Scientist: The target is a bacterial HEPN domain-containing protein: MSEELEIAKLWFQKAKNDLLNADNNLNAEKVPYDTVCFHCQQAAEKLLKAYLVGNKKPYPISHDLFLILEKILSLNNTAEKLRDALAILMPYAVEIRYPDDFFTPTEQDAKEARKAVNEILKWLENSMPEIFRAL

The starting antibody Fv, numbered sequentially along each chain, is: VH: QVQLVQSGAEVKKPGASVKVSCKASGYTLTDDLMNWMRQAPGQGLEWMGWILAWFNYSTYADKFQGRVTFTLDTSISTAYMELSRLRSDDTAVYYCARLPYSPEEDEDYWGQGTLVTVSS VL: DVVMTQSPLSLPVTLGQPASISCRSSQSLLDSDGNNFLHWYLQKPGQSPQLLIYLASNRFSGVPDRFSGSGSGTDFTLKISRVEAEDVGVYYCMQVFKSPYTFGQGTKLEIK

Predicted starting complex, target first:
Amino acid sequence: MSEELEIAKLWFQKAKNDLLNADNNLNAEKVPYDTVCFHCQQAAEKLLKAYLVGNKKPYPISHDLFLILEKILSLNNTAEKLRDALAILMPYAVEIRYPDDFFTPTEQDAKEARKAVNEILKWLENSMPEIFRAL
Amino acid sequence: QVQLVQSGAEVKKPGASVKVSCKASGYTLTDDLMNWMRQAPGQGLEWMGWILAWFNYSTYADKFQGRVTFTLDTSISTAYMELSRLRSDDTAVYYCARLPYSPEEDEDYWGQGTLVTVSS
Amino acid sequence: DVVMTQSPLSLPVTLGQPASISCRSSQSLLDSDGNNFLHWYLQKPGQSPQLLIYLASNRFSGVPDRFSGSGSGTDFTLKISRVEAEDVGVYYCMQVFKSPYTFGQGTKLEIK
Repeated sequence: MSEELEIAKLWFQKAKNDLLNADNNLNAEKVPYDTVCFHCQQAAEKLLKAYLVGNKKPYPISHDLFLILEKILSLNNTAEKLRDALAILMPYAVEIRYPDDFFTPTEQDAKEARKAVNEILKWLENSMPEIFRAL
Repeated sequence: QVQLVQSGAEVKKPGASVKVSCKASGYTLTDDLMNWMRQAPGQGLEWMGWILAWFNYSTYADKFQGRVTFTLDTSISTAYMELSRLRSDDTAVYYCARLPYSPEEDEDYWGQGTLVTVSS
Repeated sequence: DVVMTQSPLSLPVTLGQPASISCRSSQSLLDSDGNNFLHWYLQKPGQSPQLLIYLASNRFSGVPDRFSGSGSGTDFTLKISRVEAEDVGVYYCMQVFKSPYTFGQGTKLEIK
């Protein structure tokens, strides 16, 4: 396994922790939907960074998913199909959402956010299947 | 010893559902992909899909999409495959399996198989 | 989908003689790390498939050294240097490069 793939898998594993947090919160008696959405955005960010690292590219130090997407598009134009999923997640980025854009996510918002992460996972499976195989 | 032990044979009528279990012992179920395959009598092997536990994510072959669901219960180290709206051509032996994906990963484990017979 | 094509589909062999099975994929199974994501299985009557060769050329633990795999990209070969009675069964190649994972049609090896 290349050094880059090893590092990419560490990002992939960090995204796992965010999804574990999101899914555990979805099972709570009182569900903190804002926390679920936050962890979905964090997972998406880490999954996209894993792709860049695995392709030997730097990633921006940013929570702006569209900035990260632009870097990916220079390598793989099929990532354009992720734009809608990333738009769903953008409101939950800490840098973008704090303190200028305050809202309370609903159950439906959290379900949409979780589904958006699965769209990213599906794209990643097709575009970088090796990250799934050697965990 | 690593083992995958599947639930027993089942006889079903067309239109019913079946849920096959696959209990893992000797390793952590969440560490890798759990594949599901089937084999109709006298026929070749067919891949149905896999589940990745630690992302709660599954992928399915197109012909099963909408009829098959994979789940895991990590508290009892058991994977499940549920196939709905059964037809007579779903009669097969169903297998769970862990496959190798790197030269260092000299591990391959298959369940013993579960015969599902669909007849009227 | 990656289509896997085996030949021959039926392989009668005299004991002690060599045997060779071909597997061709409709697209390359070679990844950027130089690994070919192709496995060879033997299924004996009434049994689950058992792994012989993984990633085109790696012999699985406990598999006799008379079994070897070779090839890269789209063309792969399983060889048995001296066929024994216990080698009877159906041989499958399987690609694990890209979903959906796919198998060859199988090669039935029999002693003639």

All structures and binding effects here are computational predictions, with no experimental measurements behind them.

Would heavy-chain Trp50 to Asn be worth keeping?

Colleague: No, predicted binding declines sharply. In CDR-H2, Trp50 rests against target Glu125 and Phe132. With Asn, the complex cannot be modelled reliably, perhaps because a small amide cannot replace that broad ring.

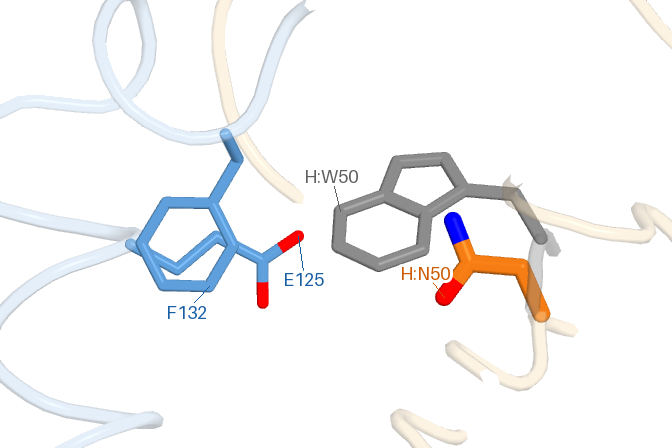
Heavy-chain Trp50 to Asn beside target Glu125 and Phe132, with the old side chain gray, the new one orange and target residues blue. Here and below, any dashes link polar atoms that lie close in one sampled model; the text counts only contacts that most of the models share.

Scientist: Is binding worse or better with heavy-chain Trp54 to Ala?

Colleague: Neither; it is predicted to be about the same. This CDR-H2 tryptophan touches target Phe12, Gln13, Lys16 and Leu135. Ala reaches only Lys16, and heavy-chain Leu52 also loses target Leu135. The contacts don't explain why this costs so little. Trp stays.

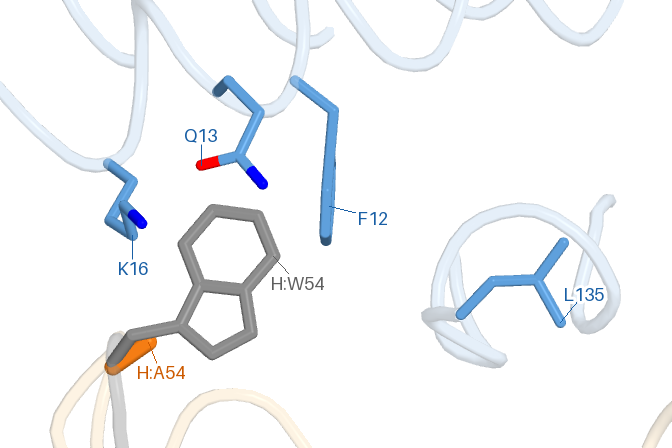
Heavy-chain Trp54 to Ala, with target Phe12, Gln13, Lys16 and Leu135.

Scientist: Do heavy-chain Asp32 to Ala, Phe55 to Leu and Asn56 to Gln together favour binding or disfavour it?

Colleague: They strongly disfavour it in the prediction, leaving no dependable pose. In CDR-H2, Phe55 nestles among target Phe12, Ala15, Lys16, Leu19, Leu47 and Leu121, while its backbone hydrogen-bonds to Arg114. Asn56 grazes target Asp23 and Arg114, and Asp32 in CDR-H1 has no consistent contact. Losing the ring might matter, but no single mutation can be blamed.

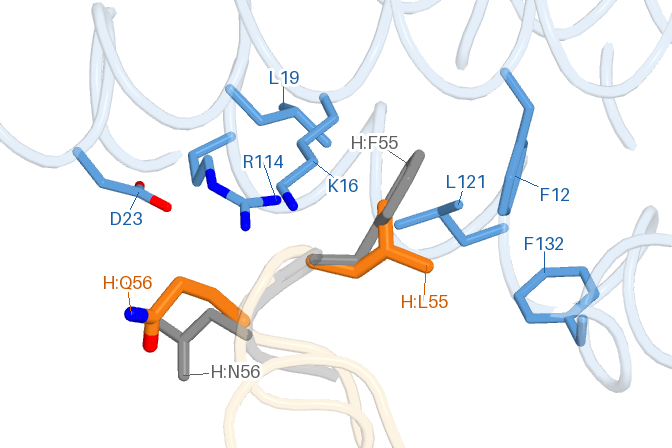
Heavy-chain Phe55 to Leu and Asn56 to Gln, with target residues including Phe12, Leu19, Asp23 and Arg114.

Scientist: Does binding get worse or better with light-chain Ser99 to Thr?

Colleague: Better, the prediction says. This CDR-L3 serine hydrogen-bonds to target Glu125. Thr keeps the bond and also packs against that glutamate, plausibly through its extra methyl group. This variant becomes the baseline.

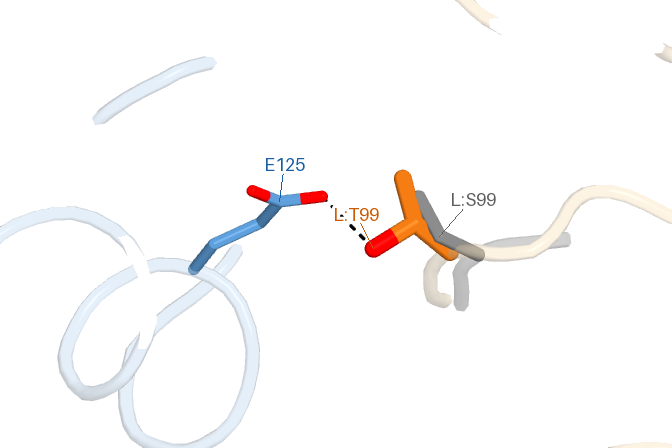
Light-chain Ser99 to Thr, with target Glu125.

Scientist: Does light-chain Phe37 to Met weaken or strengthen the grip?

Colleague: It strengthens the predicted grip. Phe37 in CDR-L1 lies against target Arg133. Met only brushes it, but light-chain Ser32 gains a hydrogen bond to target Glu130. A more flexible side chain may let the loop settle better. Met37 joins the baseline.

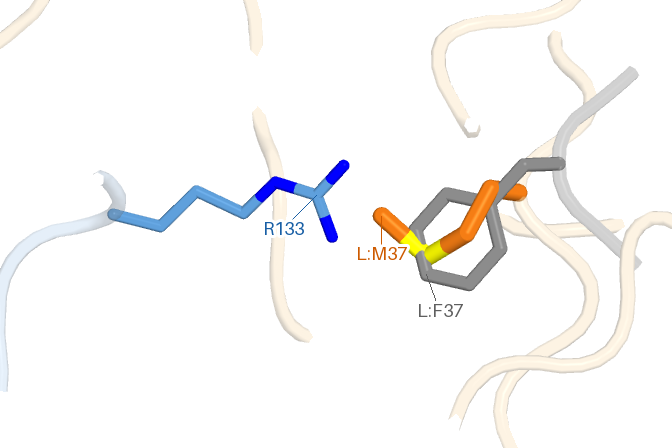
Light-chain Phe37 to Met, with target Arg133.

Scientist: Would light-chain Met37 to Gln be worth adopting?

Colleague: Not especially; computed binding barely changes. Both flexible side chains just skim target Arg133, which may be why polarity matters little here. Met stays.

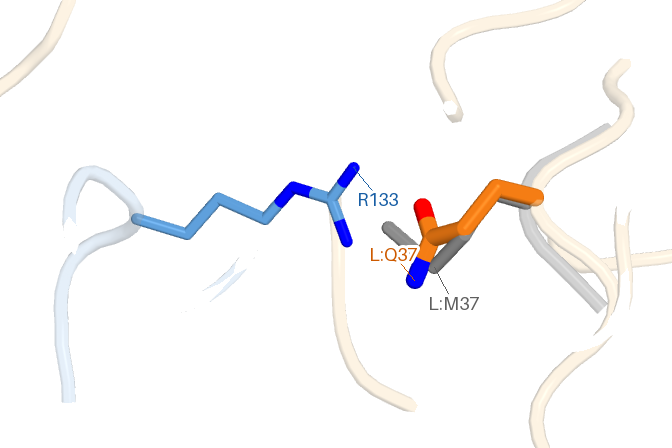
Light-chain Met37 to Gln, with target Arg133.

Scientist: On this baseline, is binding worse or better with heavy-chain Trp54 to Ala?

Colleague: Worse, as modelled. Trp54 now lies against target Lys16 and Leu20, and Ala keeps only Lys16. Losing the hydrophobic contact with Leu20 may explain why a previously neutral mutation now has a cost. Trp is retained.

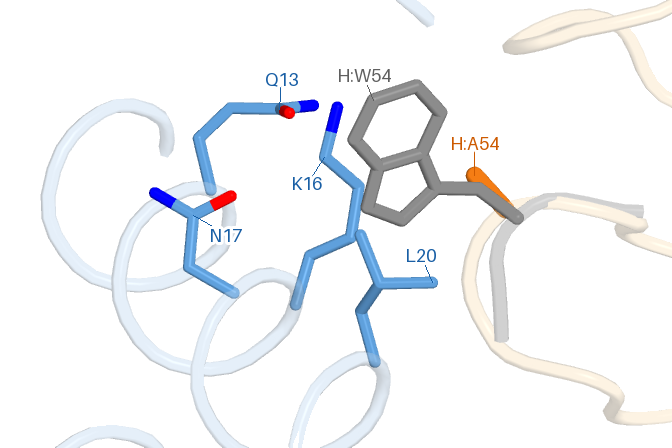
Heavy-chain Trp54 to Ala, with target Gln13, Lys16, Asn17 and Leu20.

Scientist: Does heavy-chain Thr59 to His favour binding or disfavour it?

Colleague: It is predicted to disfavour it heavily. Thr59 in CDR-H2 both touches and hydrogen-bonds to target Glu125. His yields no trustworthy arrangement, suggesting that its ring cannot fit where the compact threonine does.

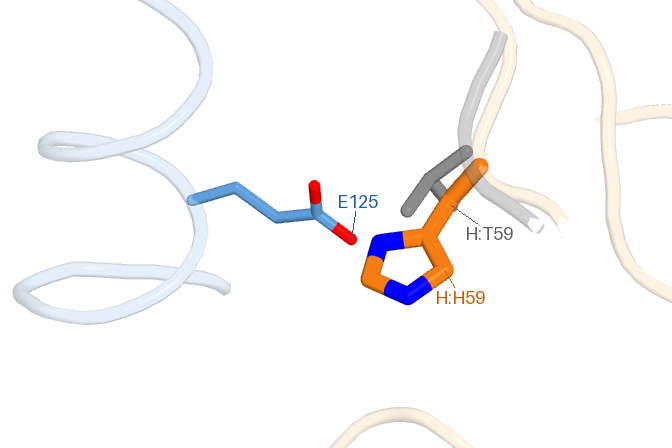
Heavy-chain Thr59 to His, with target Glu125.

Scientist: Can you tell me whether binding gets worse or better with light-chain Ser32 to Tyr?

Colleague: Much worse, by prediction. Ser32 supplies the CDR-L1 hydrogen bond to target Glu130, and with Tyr the antibody's placement becomes uncertain. Tyr also has a hydroxyl, but probably holds it too far out.

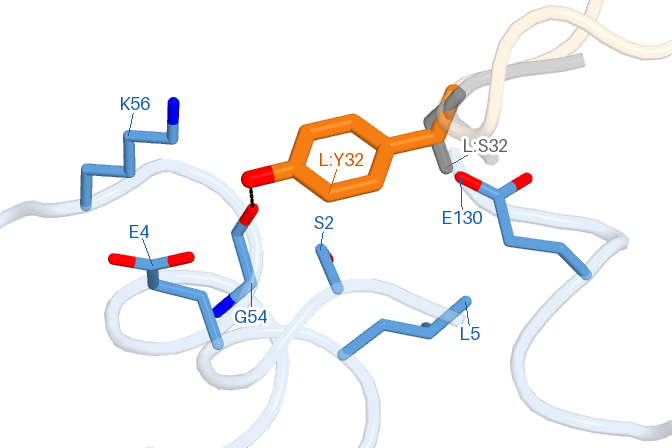
Light-chain Ser32 to Tyr, with target residues including Ser2, Leu5 and Glu130.

Scientist: Does heavy-chain Phe55 to Ile weaken or strengthen the grip?

Colleague: Neither; the modelled grip is essentially unchanged. Ile retains only target Lys16 and Leu19 from the ring's contacts, and the backbone bond to Arg114 goes. However, the backbone of heavy-chain Asn56 gains hydrogen bonds to target Asp23 and Arg114, which may compensate. The baseline keeps Phe.

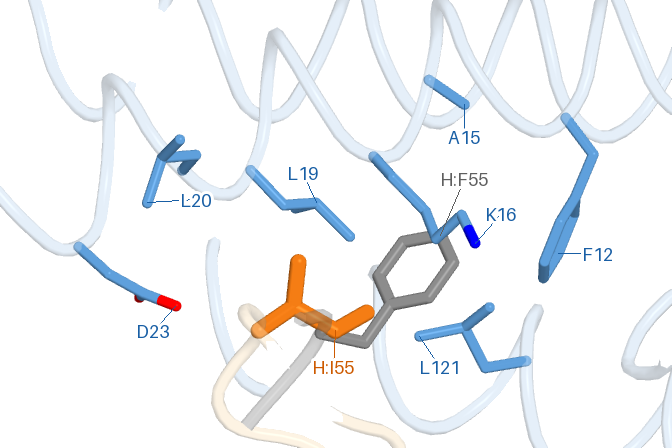
Heavy-chain Phe55 to Ile, with target residues including Phe12, Lys16, Leu19 and Asp23.

Scientist: Would light-chain Val96 to Trp be worth keeping?

Colleague: No, expected binding falls steeply. Val96 in CDR-L3 hydrogen-bonds to target Arg133 through its backbone. The Trp variant has no reliable pose, possibly because its bulk displaces the loop.

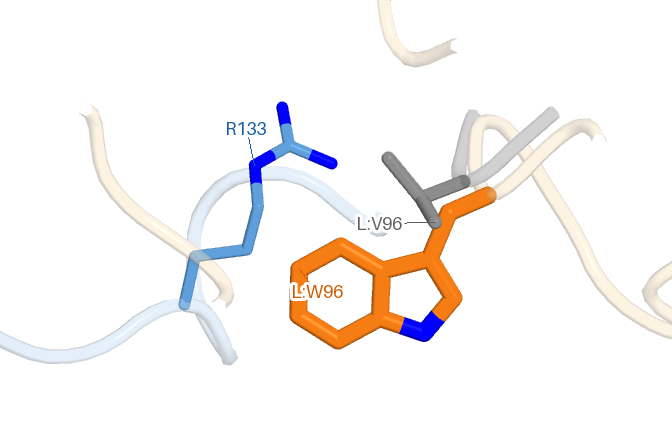
Light-chain Val96 to Trp, with target Arg133.

Scientist: Is binding worse or better with heavy-chain Phe55 to Tyr and Tyr101 to Asn, plus light-chain Asp33 to Asn?

Colleague: Far worse, as computed. Tyr55 adds a hydrogen bond to the backbone of target Phe12 and still packs against Phe12, Lys16 and Leu19, but loses the other contacts, including the Arg114 bond. In CDR-H3, Asn101 meets target Arg133 as Tyr did. In CDR-L1, Asp33 touches target Met1 and bonds to the Ser2 backbone, whereas Asn merely grazes Ser2 and Leu5. That loosening could contribute, but the effects aren't separated, and the baseline stands.

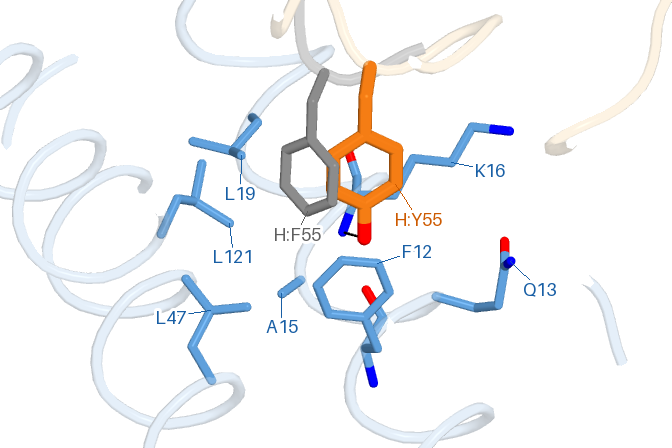
Heavy-chain Phe55 to Tyr, with target residues including Phe12, Lys16 and Leu19.

Scientist: Does light-chain Phe97 to Arg favour binding or disfavour it?

Colleague: Neither, it seems from the prediction. Either residue at this CDR-L3 position bonds to target Arg133 through its backbone, so the side chain probably matters little. Phe stays.

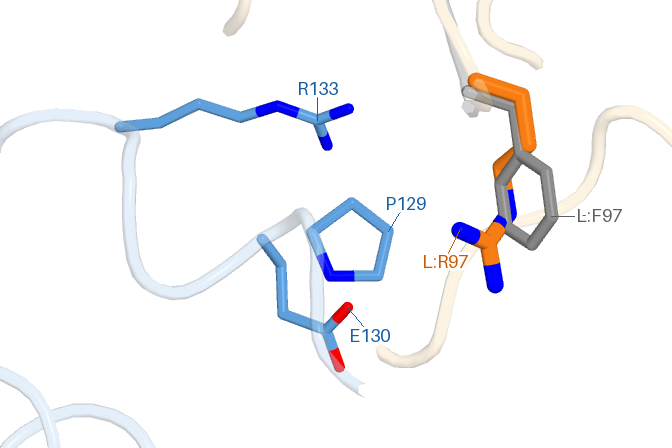
Light-chain Phe97 to Arg, with target Pro129, Glu130 and Arg133.

Scientist: Does binding get worse or better with heavy-chain Phe55 to Tyr, Tyr101 to His and Glu105 to Ser?

Colleague: It is predicted to get better. Tyr55 packs against target Phe12, Lys16 and Leu19 and bonds to the Phe12 backbone, this time keeping its own backbone bond to Arg114. His101 preserves the contact with target Arg133, while neither Glu nor Ser at CDR-H3 position 105 steadily touches the target. This variant alone cannot apportion credit, and all three mutations enter the baseline.

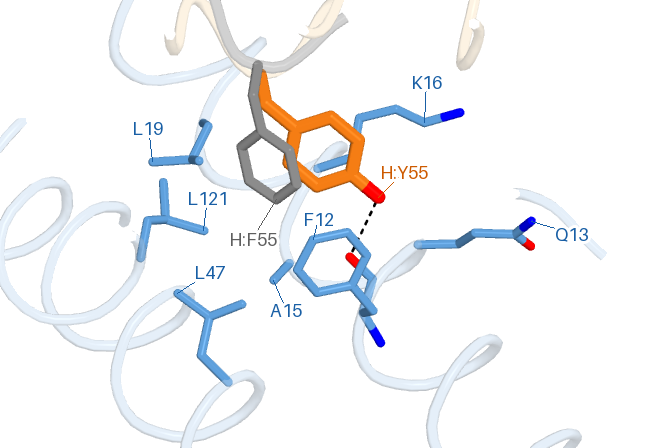
Heavy-chain Phe55 to Tyr, with target residues including Phe12, Lys16, Leu19 and Leu121.

Scientist: Does reverting heavy-chain Tyr55 to Phe weaken or strengthen the grip?

Colleague: It weakens the computed grip. Phe keeps target Lys16, Leu19 and Arg114, but loses both the packing and the hydrogen bond with Phe12. Heavy-chain Leu52 also loses target Phe12 and Phe132. This isolates the hydroxyl, which in this setting seems to help seat the loop. Tyr stays.

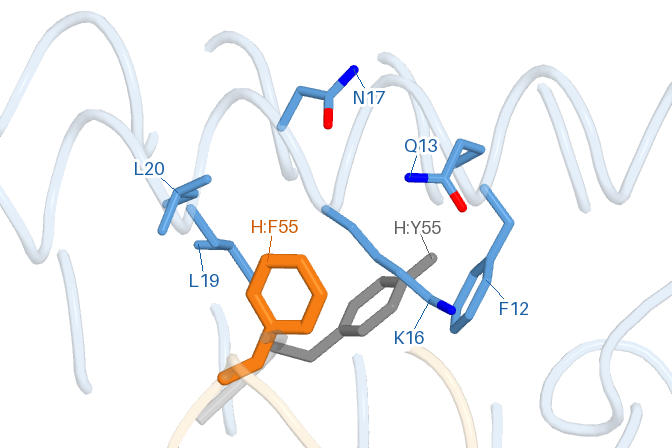
Heavy-chain Tyr55 to Phe, with target residues including Phe12, Lys16 and Leu19.

Scientist: Which variant ranks best overall?

Colleague: The one combining light-chain Ser99 to Thr and Phe37 to Met with heavy-chain Phe55 to Tyr, Tyr101 to His and Glu105 to Ser. Its predicted binding is far better than the start's, and its interface is confidently modelled.

Its sequence is: VH: QVQLVQSGAEVKKPGASVKVSCKASGYTLTDDLMNWMRQAPGQGLEWMGWILAWYNYSTYADKFQGRVTFTLDTSISTAYMELSRLRSDDTAVYYCARLPHSPESDEDYWGQGTLVTVSS VL: DVVMTQSPLSLPVTLGQPASISCRSSQSLLDSDGNNMLHWYLQKPGQSPQLLIYLASNRFSGVPDRFSGSGSGTDFTLKISRVEAEDVGVYYCMQVFKTPYTFGQGTKLEIK

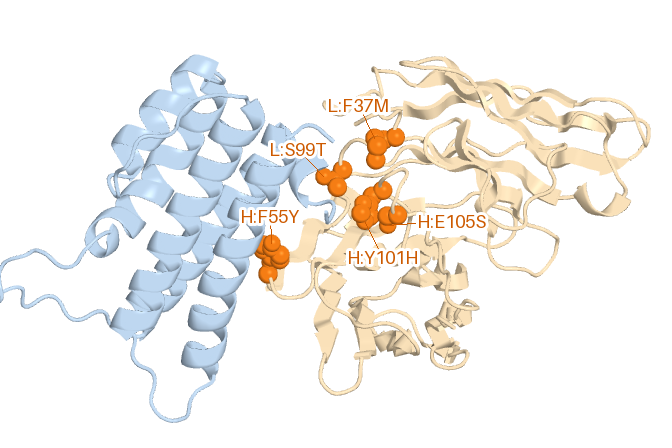
The whole final complex, with the target pale blue, the binder pale orange and side chains that differ from the start as orange spheres.

Scientist: What does this target want from a binder?

Colleague: The predictions favour an aromatic CDR-H2 against the target's helices: heavy-chain Trp50 on target Glu125 and Phe132, Trp54 on target Lys16 and Leu20, and Tyr55 bonded to the target Phe12 backbone. Heavy-chain Leu52 and Tyr57 add contacts, though no variant tests them.

They also favour small hydroxyl side chains at the target's glutamates: heavy-chain Thr59 and light-chain Thr99 at Glu125, and light-chain Ser32 at Glu130. Beside target Arg133, flexible Met or Gln suits light-chain position 37, while heavy-chain His101 supplies packing and light-chain Asp31 a salt bridge.

They argue against shrinking those tryptophans, or putting bulky rings at heavy-chain position 59 or light-chain positions 32 and 96. Even a residue that bonds through its backbone may have little room for a larger side chain.